# Designing a minibinder for a Bacteroidota general stress protein

The target is a general stress protein from Bacteroidota, or possibly one domain of it: MNWIAIKSESDLNQLIEFSFQTDSGVAIFKHSTRCAISSVAKMRLTTSWSFGEELPIYYLDILSFRNISNLIAQKFEVAHESPQLIVIKNGKAIYNASHMGISVKEIHLALEIKS

The starting binder: NELYDALKSDIEFIAEGPPEEVKEKREMMLDLLSKMKDVIAEEYKEMKEEGVSEEELEEYREGAREFNEGAAKARRYIKENQ

Folding the sequences together gives this model.
């Protein structure tokens, strides 16, 4: 599983552009290194991830990049939460889940319905 | 325990995938569960050294307790259900 770090607004803009270029969009994982549940959610994604290169996954450290976390919440009209997984397709959020609700199975379902 | 329920769902989803990958993914989950205790302890130690508030430390400890309980149940589930 190849995590791609988000460290700037430019990185965010590039992933949004990329979401128009892939059939499945892109995924964003918002993570807090001060939250044990967030660390567990990252492990759960790592063990259950089944998309390979079809769904690129980006990672945001919300403690270091709160401004980017806020921009994501505003732009995609999602709650500001962590851990949170958001799937973006054609510049719009098509899946959003937080905490224990994050599920690779549910991402598959969302991609099938919103494809 | 909400974590156990989530881990059980992940385990069942892995079992629905390609048969040749099921054993490897279950072993990876067991390995990561056993190592996560150390990862959580190290993060907690770093938080204390950085001087984070007692409220933040208690929230972290609560998540760590939920992890320990859920992980133990998940390990048993895997062993019993292969």
């Amino acid at each position: 599983m190849n995590w791609i770090a988000i460290k700037s607004e430019s990185d965010l803009n590039q992933l949004i552009e990329f979401s128009f270029q892939t059939d499945s969009g892109v995924a964003i994982f918002k993570h807090s290194t001060r939250c044990a549940i967030s660390s567990v959610a990252k492990m759960r994604l790592t063990t259950s991830w089944s998309f390979g290169e079809e769904l690129p996954i980006y990672y945001l450290d919300i403690l270091s990049f709160r401004n980017i976390s806020n921009l994501i919440a505003q732009k995609f009209e999602v709650a500001h939460e962590s851990p949170q997984l958001i799937v973006i397709k054609n510049g719009k959020a098509i899946y959003n889940a937080s905490h224990m609700g994050i599920s690779v199975k549910e991402i598959h379902l969302a991609l099938e319905i919103k494809s | 325990n909400e974590l156990y329920d989530a881990l059980k769902s992940d385990i069942e989803f892995i079992a629905e995938g390609p048969p040749e990958e099921v054993k490897e993914k279950r072993e990876m989950m067991l390995d990561l569960l056993s190592k996560m205790k150390d990862v959580i302890a190290e993060e907690y130690k770093e938080m204390k050294e950085e001087g984070v508030s007692e409220e933040e430390l208690e929230e972290y400890r609560e998540g760590a307790r939920e992890f320990n309980e859920g992980a133990a149940k998940a390990r048993r589930y895997i062993k019993e259900n292969q």

All structures and binding outcomes here are computed predictions, not measurements.

## The binder's first and third helices

Is glutamate in place of the binder's Asp10, with methionine in place of Tyr60, bad news for binding?

Yes, predicted binding suffers badly, and the starting design stays. Asp10, in the first helix, forms a salt bridge with target Arg44, while Tyr60, in the third, lies against target Arg34, Cys35 and Ala36. The mutant cannot be placed reliably on the target, and either the longer acid or the missing ring could be responsible.

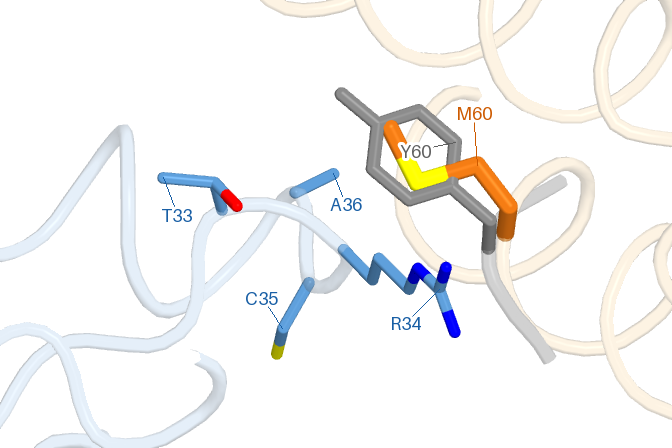
Methionine in place of Tyr60, overlaid on the earlier pose near target Arg34, Cys35 and Ala36, with the old side chain gray, the new one orange and target residues blue. Only one of the repeated predictions is pictured each time, with dashes for its possible hydrogen bonds; the discussion ignores those that don't recur across predictions.

At a best estimate, does methionine in place of Glu2, with phenylalanine in place of Leu3, strengthen, weaken or preserve binding?

It strengthens binding, by this prediction, and both replacements are carried forward. Near the start of the first helix, Glu2 only grazes target Met100, whereas Met2 rests against it and target Ile37. Phe3 keeps leucine's contacts with target Val40 and Met100 and adds Ile37. Larger nonpolar surfaces probably suit this greasy patch, though neither replacement is tested alone. Elsewhere, binder Met36 and Val39 gain contacts while Leu7 and Phe13 lose some.

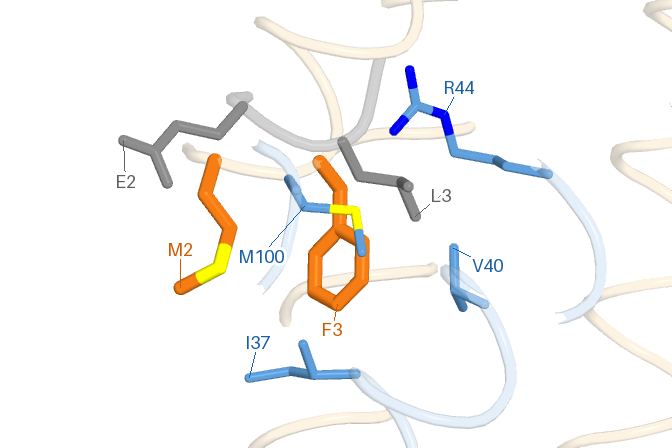
Methionine in place of Glu2 and phenylalanine in place of Leu3, with target Ile37, Val40 and Met100.

Histidine in place of Phe3, with leucine in place of Asp10, would impair recognition of the target. True?

True, predicted recognition is severely impaired compared with the best design so far, and no dependable bound arrangement emerges. Histidine brings polarity to the position facing target Ile37, Val40 and Met100, and leucine cannot form a salt bridge with target Arg44. Both changes may contribute.

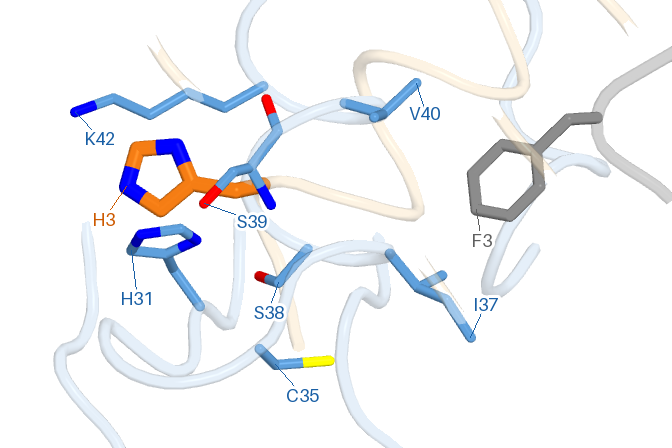
Histidine in place of Phe3, overlaid on the earlier pose, with target Ile37, Ser39 and Val40.

## Around target Ser39 and Arg44

Where does alanine in place of Glu43, with valine in place of Ala64, belong: stronger binder, weaker binder or no change?

Weaker binder, as modelled. Glu43, in the second helix, hydrogen-bonds to target Ser39; alanine loses that bond and merely brushes target Thr33. In the third helix, Ala64 skims target Ala36, but valine finds no lasting contact. The lost hydrogen bond may matter, although contacts also shift elsewhere, especially around target Arg44.

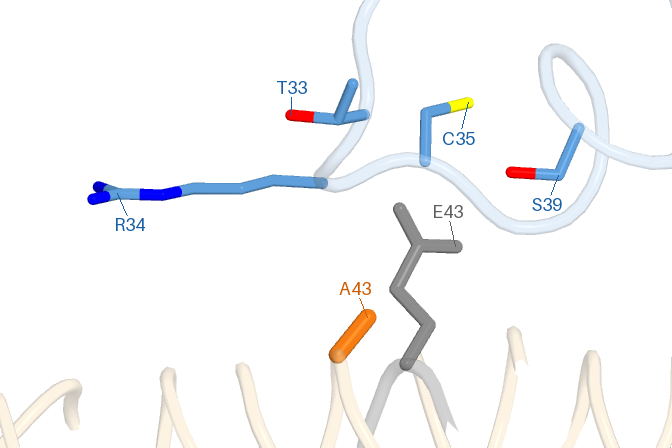
Alanine in place of Glu43, with target Thr33 and Ser39.

Does tryptophan in place of Asp10, with valine in place of Met36, spell trouble for binding?

Yes, predicted binding falls steeply, leaving no trustworthy model of the complex. Tryptophan removes the charge that pairs with target Arg44. Met36 reaches from the second helix to target Val40, Met43 and Arg44, a span that short, branched valine may be unable to cover.

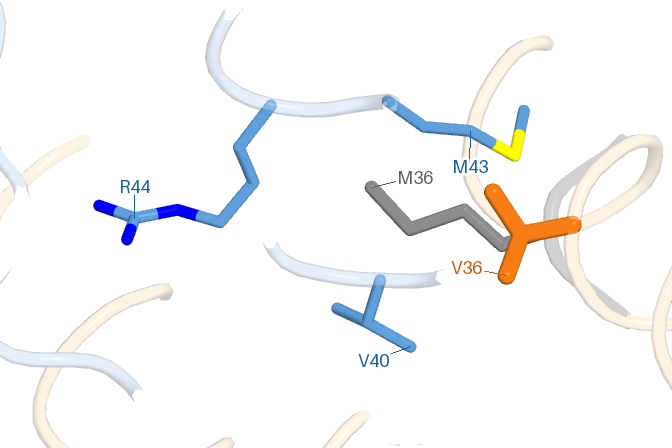
Valine in place of Met36, overlaid on the earlier pose, with target Val40, Met43 and Arg44.

Would you expect asparagine in place of Asp10, on its own, to strengthen, weaken or preserve binding?

It weakens predicted binding greatly, and the binder's position becomes uncertain. Asparagine is about the size of aspartate and can still form hydrogen bonds, but it is neutral. With nothing else changed, this suggests that the negative charge opposite target Arg44 is what counts.

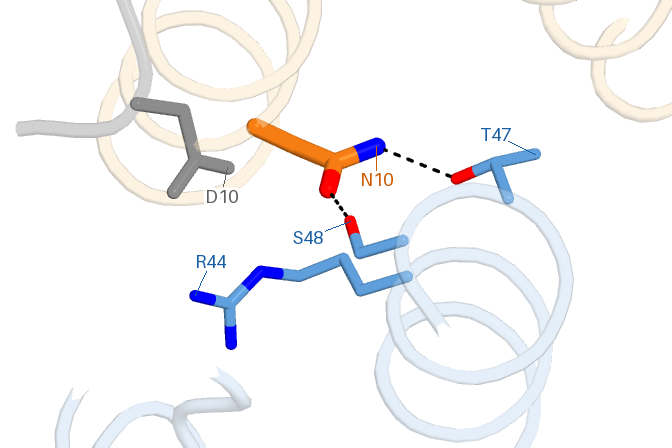
Asparagine in place of Asp10, with target Arg44, Thr47 and Ser48.

## Target Met100 and the stretch from Arg34 to Val40

Is it true that tyrosine in place of Ala6, with glutamate in place of Met47, would impair recognition?

It is, and the computed loss is large. Ala6, in the first helix, sits against target Met100, and Met47, in the second, lies along target Arg34. Tyrosine might crowd its site, and glutamate, despite its complementary charge, might not replace methionine's nonpolar contact. Without a credible bound structure, both ideas remain guesses.

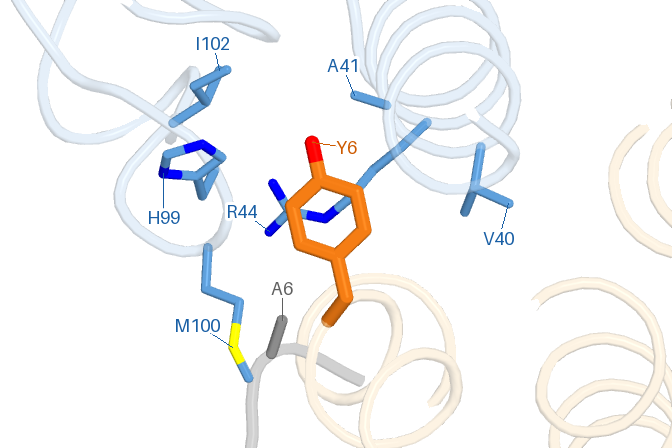
Tyrosine in place of Ala6, with target Val40, Arg44, His99 and Met100.

Stronger binder, weaker binder or no change: which describes serine in place of Glu50 with phenylalanine in place of Tyr60?

Weaker binder, according to the prediction. Glu50, late in the second helix, forms a salt bridge with target Arg34, which serine hardly reaches. Phe60 retains tyrosine's contacts with target Arg34, Cys35 and Ala36. The broken salt bridge is the likelier cause, but the missing tyrosine hydroxyl cannot be excluded.

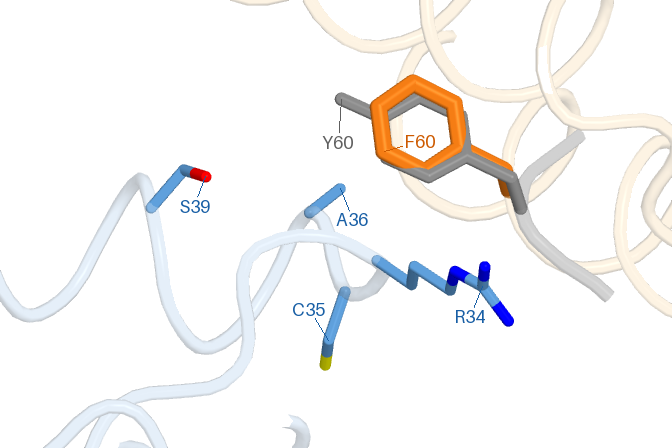
Phenylalanine in place of Tyr60, with target Arg34, Cys35 and Ala36.

Is tyrosine in place of both Ile40 and Phe67 bad news for binding?

Yes, predicted binding suffers heavily, and the mutant has no convincing placement. Ile40, in the second helix, lightly touches target Ala36 and Val40, and Phe67, in the third, leans on that same valine. Burying hydroxyl groups against this nonpolar surface could be costly, though the two replacements cannot be judged separately.

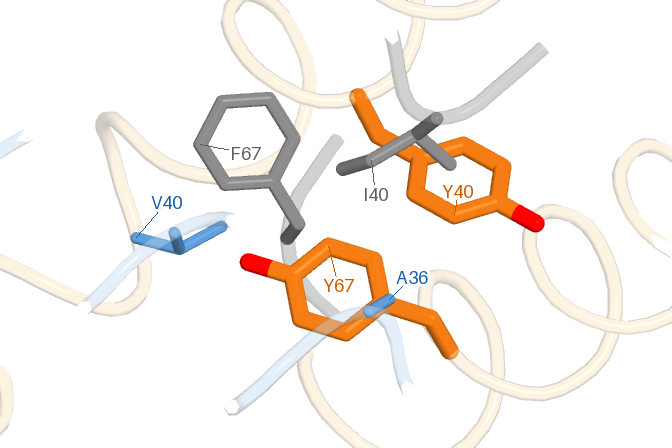
Tyrosine in place of Ile40 and of Phe67, with target Ala36 and Val40.

What is the best estimate for phenylalanine in place of Ile40 alone: is binding strengthened, weakened or preserved?

Greatly strengthened, by this prediction, and the mutant becomes the best design so far. Where isoleucine only skims target Ala36 and Val40, phenylalanine settles against both, probably filling spare room without burying a polar group. Binder Leu7 regains target Arg44, and Phe13 regains target Val104 and His108. In exchange, binder Met2 and Ala6 leave target Met100, and Met36 leaves target Arg44.

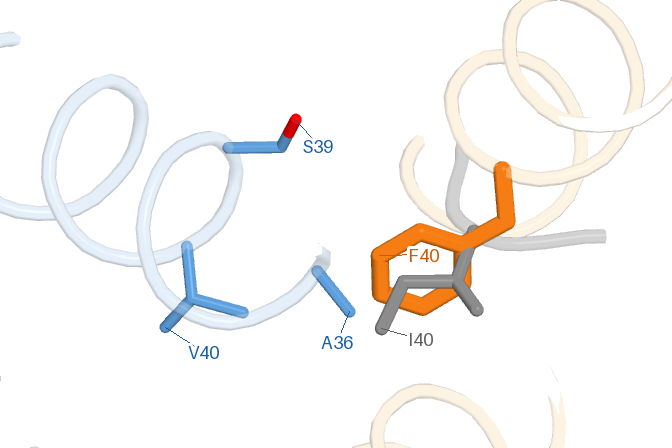
Phenylalanine in place of Ile40, with target Ala36, Ser39 and Val40.

## The binder's second helix and its surroundings

Glutamate in place of Met36, with phenylalanine in place of Glu43, would impair recognition. True?

True, modelled recognition is far poorer, with no reliable picture of the complex. Met36 now contacts target Ser39, Val40 and Met43, a largely nonpolar site that is probably inhospitable to a charge. Glu43 rests on target Thr33 and hydrogen-bonds to target Ser39, a bond that phenylalanine's side chain cannot make.

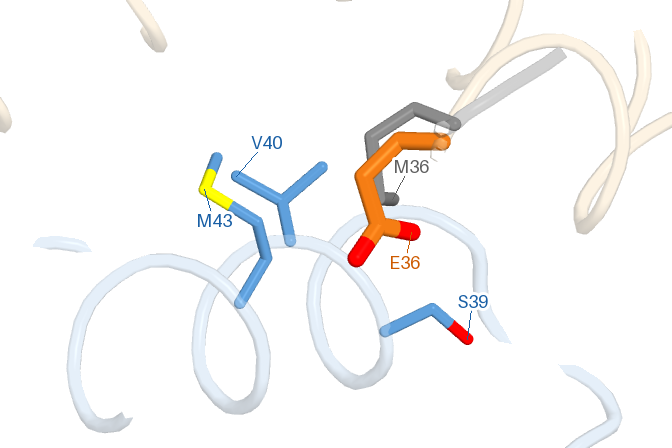
Glutamate in place of Met36, overlaid on the earlier pose, with target Ser39, Val40 and Met43.

Which bin takes phenylalanine in place of Glu43 by itself: stronger binder, weaker binder or no change?

Weaker binder, by a wide predicted margin. The ring keeps the contact with target Thr33, but the hydrogen bond to target Ser39 disappears. In this particular design, the ring apparently offers too little to make up for that loss.

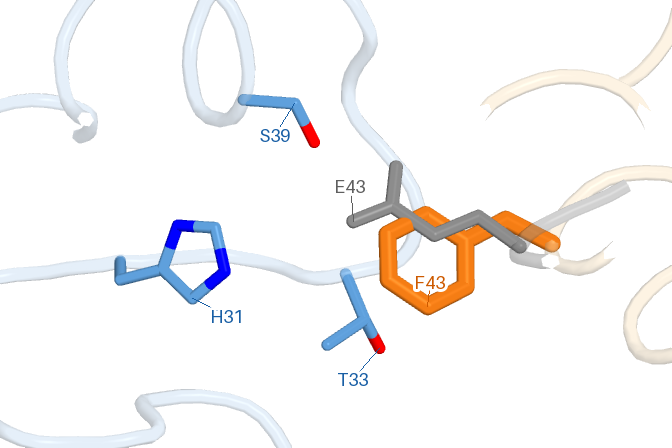
Phenylalanine in place of Glu43, with target His31, Thr33 and Ser39.

Does phenylalanine in place of both Glu43 and Tyr60 hurt binding?

Yes, predicted binding drops sharply, and where the binder sits is unclear. The mutant gives up the hydrogen bond to target Ser39 along with the hydroxyl of the ring beside target Arg34, Cys35 and Ala36. Since Phe43 alone is already costly here, this says little about Phe60.

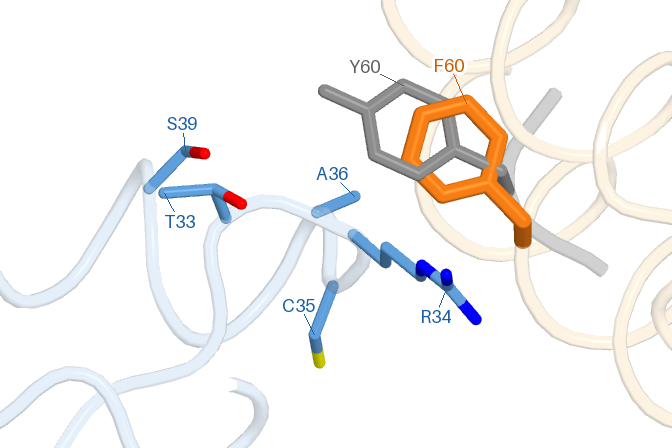
Phenylalanine in place of Tyr60, with target Thr33, Arg34, Cys35 and Ala36.

Is glutamate in place of Met36, with isoleucine in place of Gly63, likely to strengthen, weaken or preserve binding?

It weakens computed binding drastically, and no well-defined complex results. Glutamate again puts a charge at the position facing target Val40 and Met43. Gly63, in the third helix, just grazes target Ala36, so a bulky isoleucine could also obstruct a close approach.

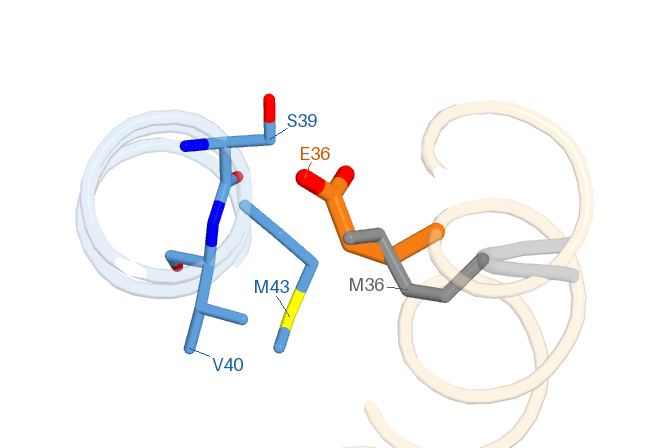
Glutamate in place of Met36, superimposed on the earlier pose beside target Ser39, Val40 and Met43.

Leucine in place of Gly17, with phenylalanine in place of Glu43, would impair recognition. True?

Not true; predicted recognition improves, and both replacements join the best design so far. Gly17, in the loop after the first helix, has no stable target contact, whereas leucine reaches target Ser50. Binder Met2 also gains contacts with target Ile37 and Met100. Phe43 again touches target Thr33 without the bond to Ser39. Because Phe43 alone fares so poorly, Leu17 appears to make the difference, perhaps by anchoring another edge of the interface. Leu17 with the original Glu43 remains untested.

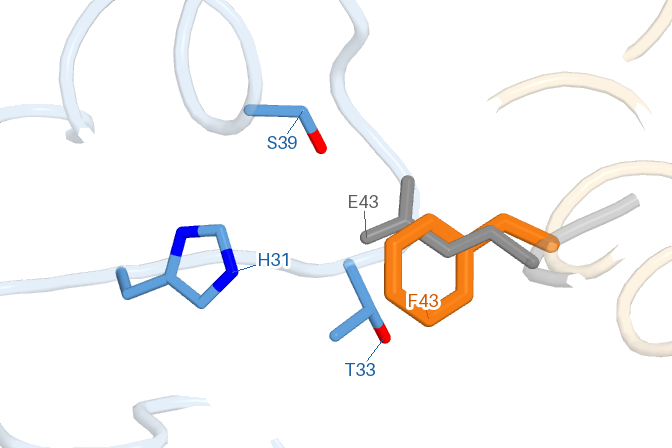
Phenylalanine in place of Glu43, beside target His31, Thr33 and Ser39.

How would you sort tyrosine in place of Met2 with glutamine in place of Met36: stronger binder, weaker binder or no change?

Weaker binder, as computed. Tyr2 keeps target Met100 but loses Ile37. Gln36 hydrogen-bonds to target Ser39 but gives up methionine's contacts with target Val40 and Met43. Binder Phe3 also leaves target Ile37, and Ala6 leaves target Arg44. The new hydrogen bond seems a poor trade for the lost packing.

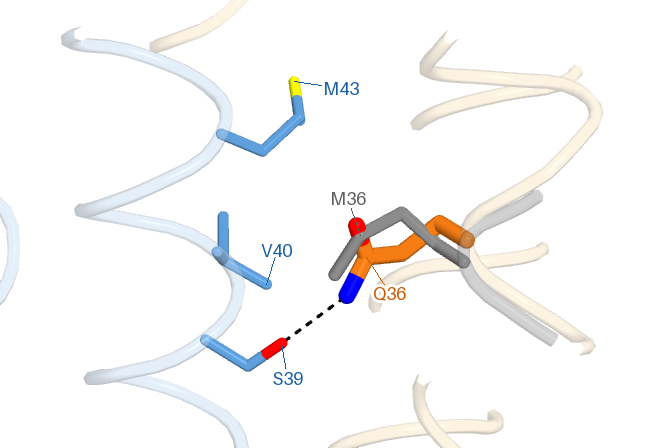
Glutamine in place of Met36, with target Ser39, Val40 and Met43.

## Along the first helix and the rim of the interface

Is asparagine in place of Asp10, with tyrosine in place of Ile14, bad news for binding?

Yes, predicted binding is far weaker, and the binder cannot be positioned with any certainty. Ile14, in the first helix, makes only glancing contact with target Thr47 and Ser48. Losing the salt bridge to target Arg44 could explain the result by itself, and tyrosine evidently does not compensate.

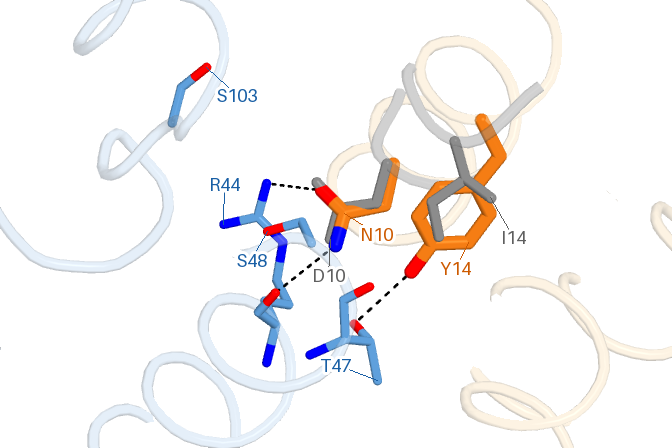
Asparagine in place of Asp10 and tyrosine in place of Ile14, with target Arg44, Thr47 and Ser48.

By your best estimate, does glutamine in place of Val39, with serine in place of Ala72, strengthen, weaken or preserve binding?

It roughly preserves predicted binding, and the best design so far stays unchanged. Valine and glutamine alike only brush target Ser39 from the second helix, and binder position 72, in the third, has no persistent target contact either way. These peripheral sites seem tolerant, even though binder Phe40 loses its contact with target Val40.

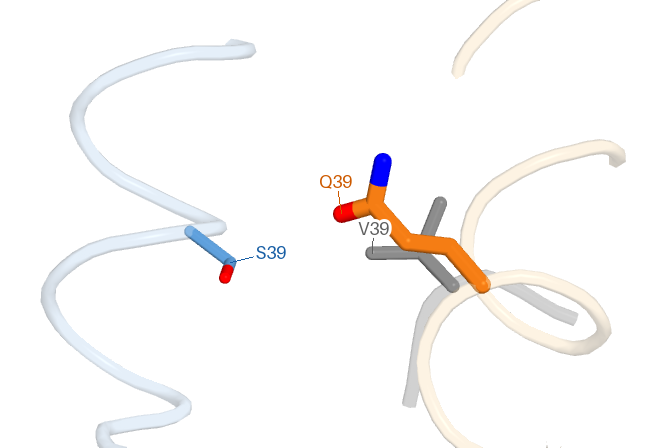
Glutamine in place of Val39, with target Ser39.

Is it true that tryptophan in place of Ala6, with glutamate in place of Phe13, would impair recognition?

True, and severely so in the prediction. Ala6 contacts target Arg44, and tryptophan adds target Ile37, Val40, His99 and Met100. Further along the first helix, however, Phe13 covers target Val104, Lys105 and His108, whereas glutamate scarcely meets Lys105. Binder Met2 also loses target Ile37, and Phe3 loses target Met100. The missing ring may outweigh tryptophan's gains, or tryptophan may displace its neighbours.

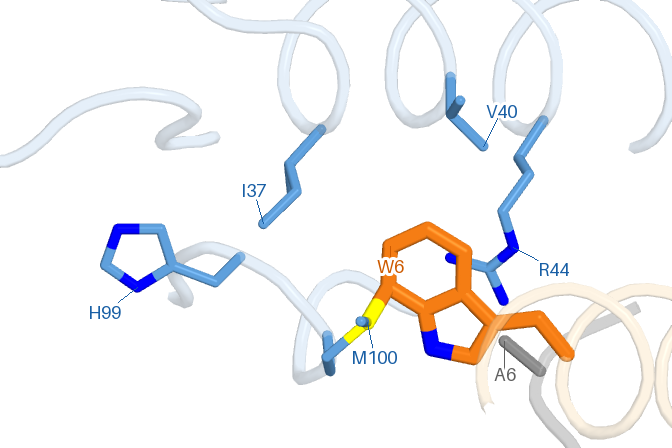
Tryptophan in place of Ala6, with target Ile37, Val40, Arg44, His99 and Met100.

## The whole interface

The best design overall carries Met2, Phe3, Leu17, Phe40 and Phe43. It is predicted to bind far better than the starting design, and its interface is modelled with confidence.

Its sequence is: NMFYDALKSDIEFIAELPPEEVKEKREMMLDLLSKMKDVFAEFYKEMKEEGVSEEELEEYREGAREFNEGAAKARRYIKENQ

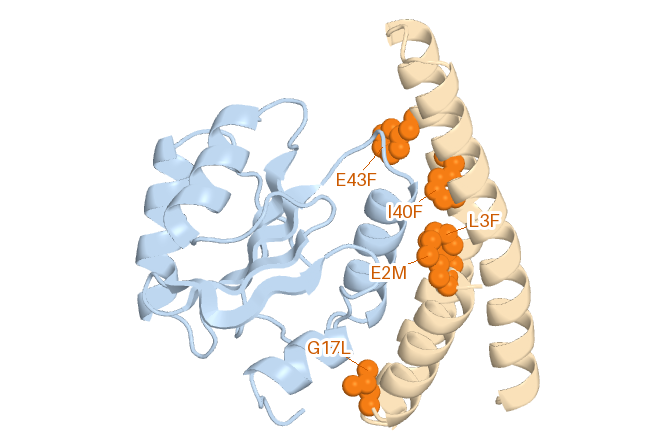
The final complex, with the target pale blue, the binder pale orange and side chains that differ from the start as orange spheres.

What does this target want from a binder?

The predictions favor broad nonpolar cover over target Ala36, Ile37, Val40, Met43 and Met100, supplied by binder Met2, Phe3, Met36, Phe40 and Phe67. Of these, Phe40 has the clearest individual support. They also favor leucine at binder position 17, against target Ser50. The best design keeps Phe13 against target Val104, Lys105 and His108, and Tyr60 beside target Arg34, Cys35 and Ala36, though neither ring is tested alone.

Acidic partners for the target's arginines are favored too: aspartate at binder position 10 for Arg44 and, less certainly, glutamate at position 50 for Arg34. Binder position 43 depends on context, since exchanging its hydrogen-bonding glutamate for phenylalanine comes out ahead only alongside Leu17.

The predictions argue most directly against neutralizing Asp10. On the less direct evidence of paired replacements, they also discourage polar or short side chains at binder position 36, polar ones at positions 3 and 13, and tyrosines together at positions 40 and 67.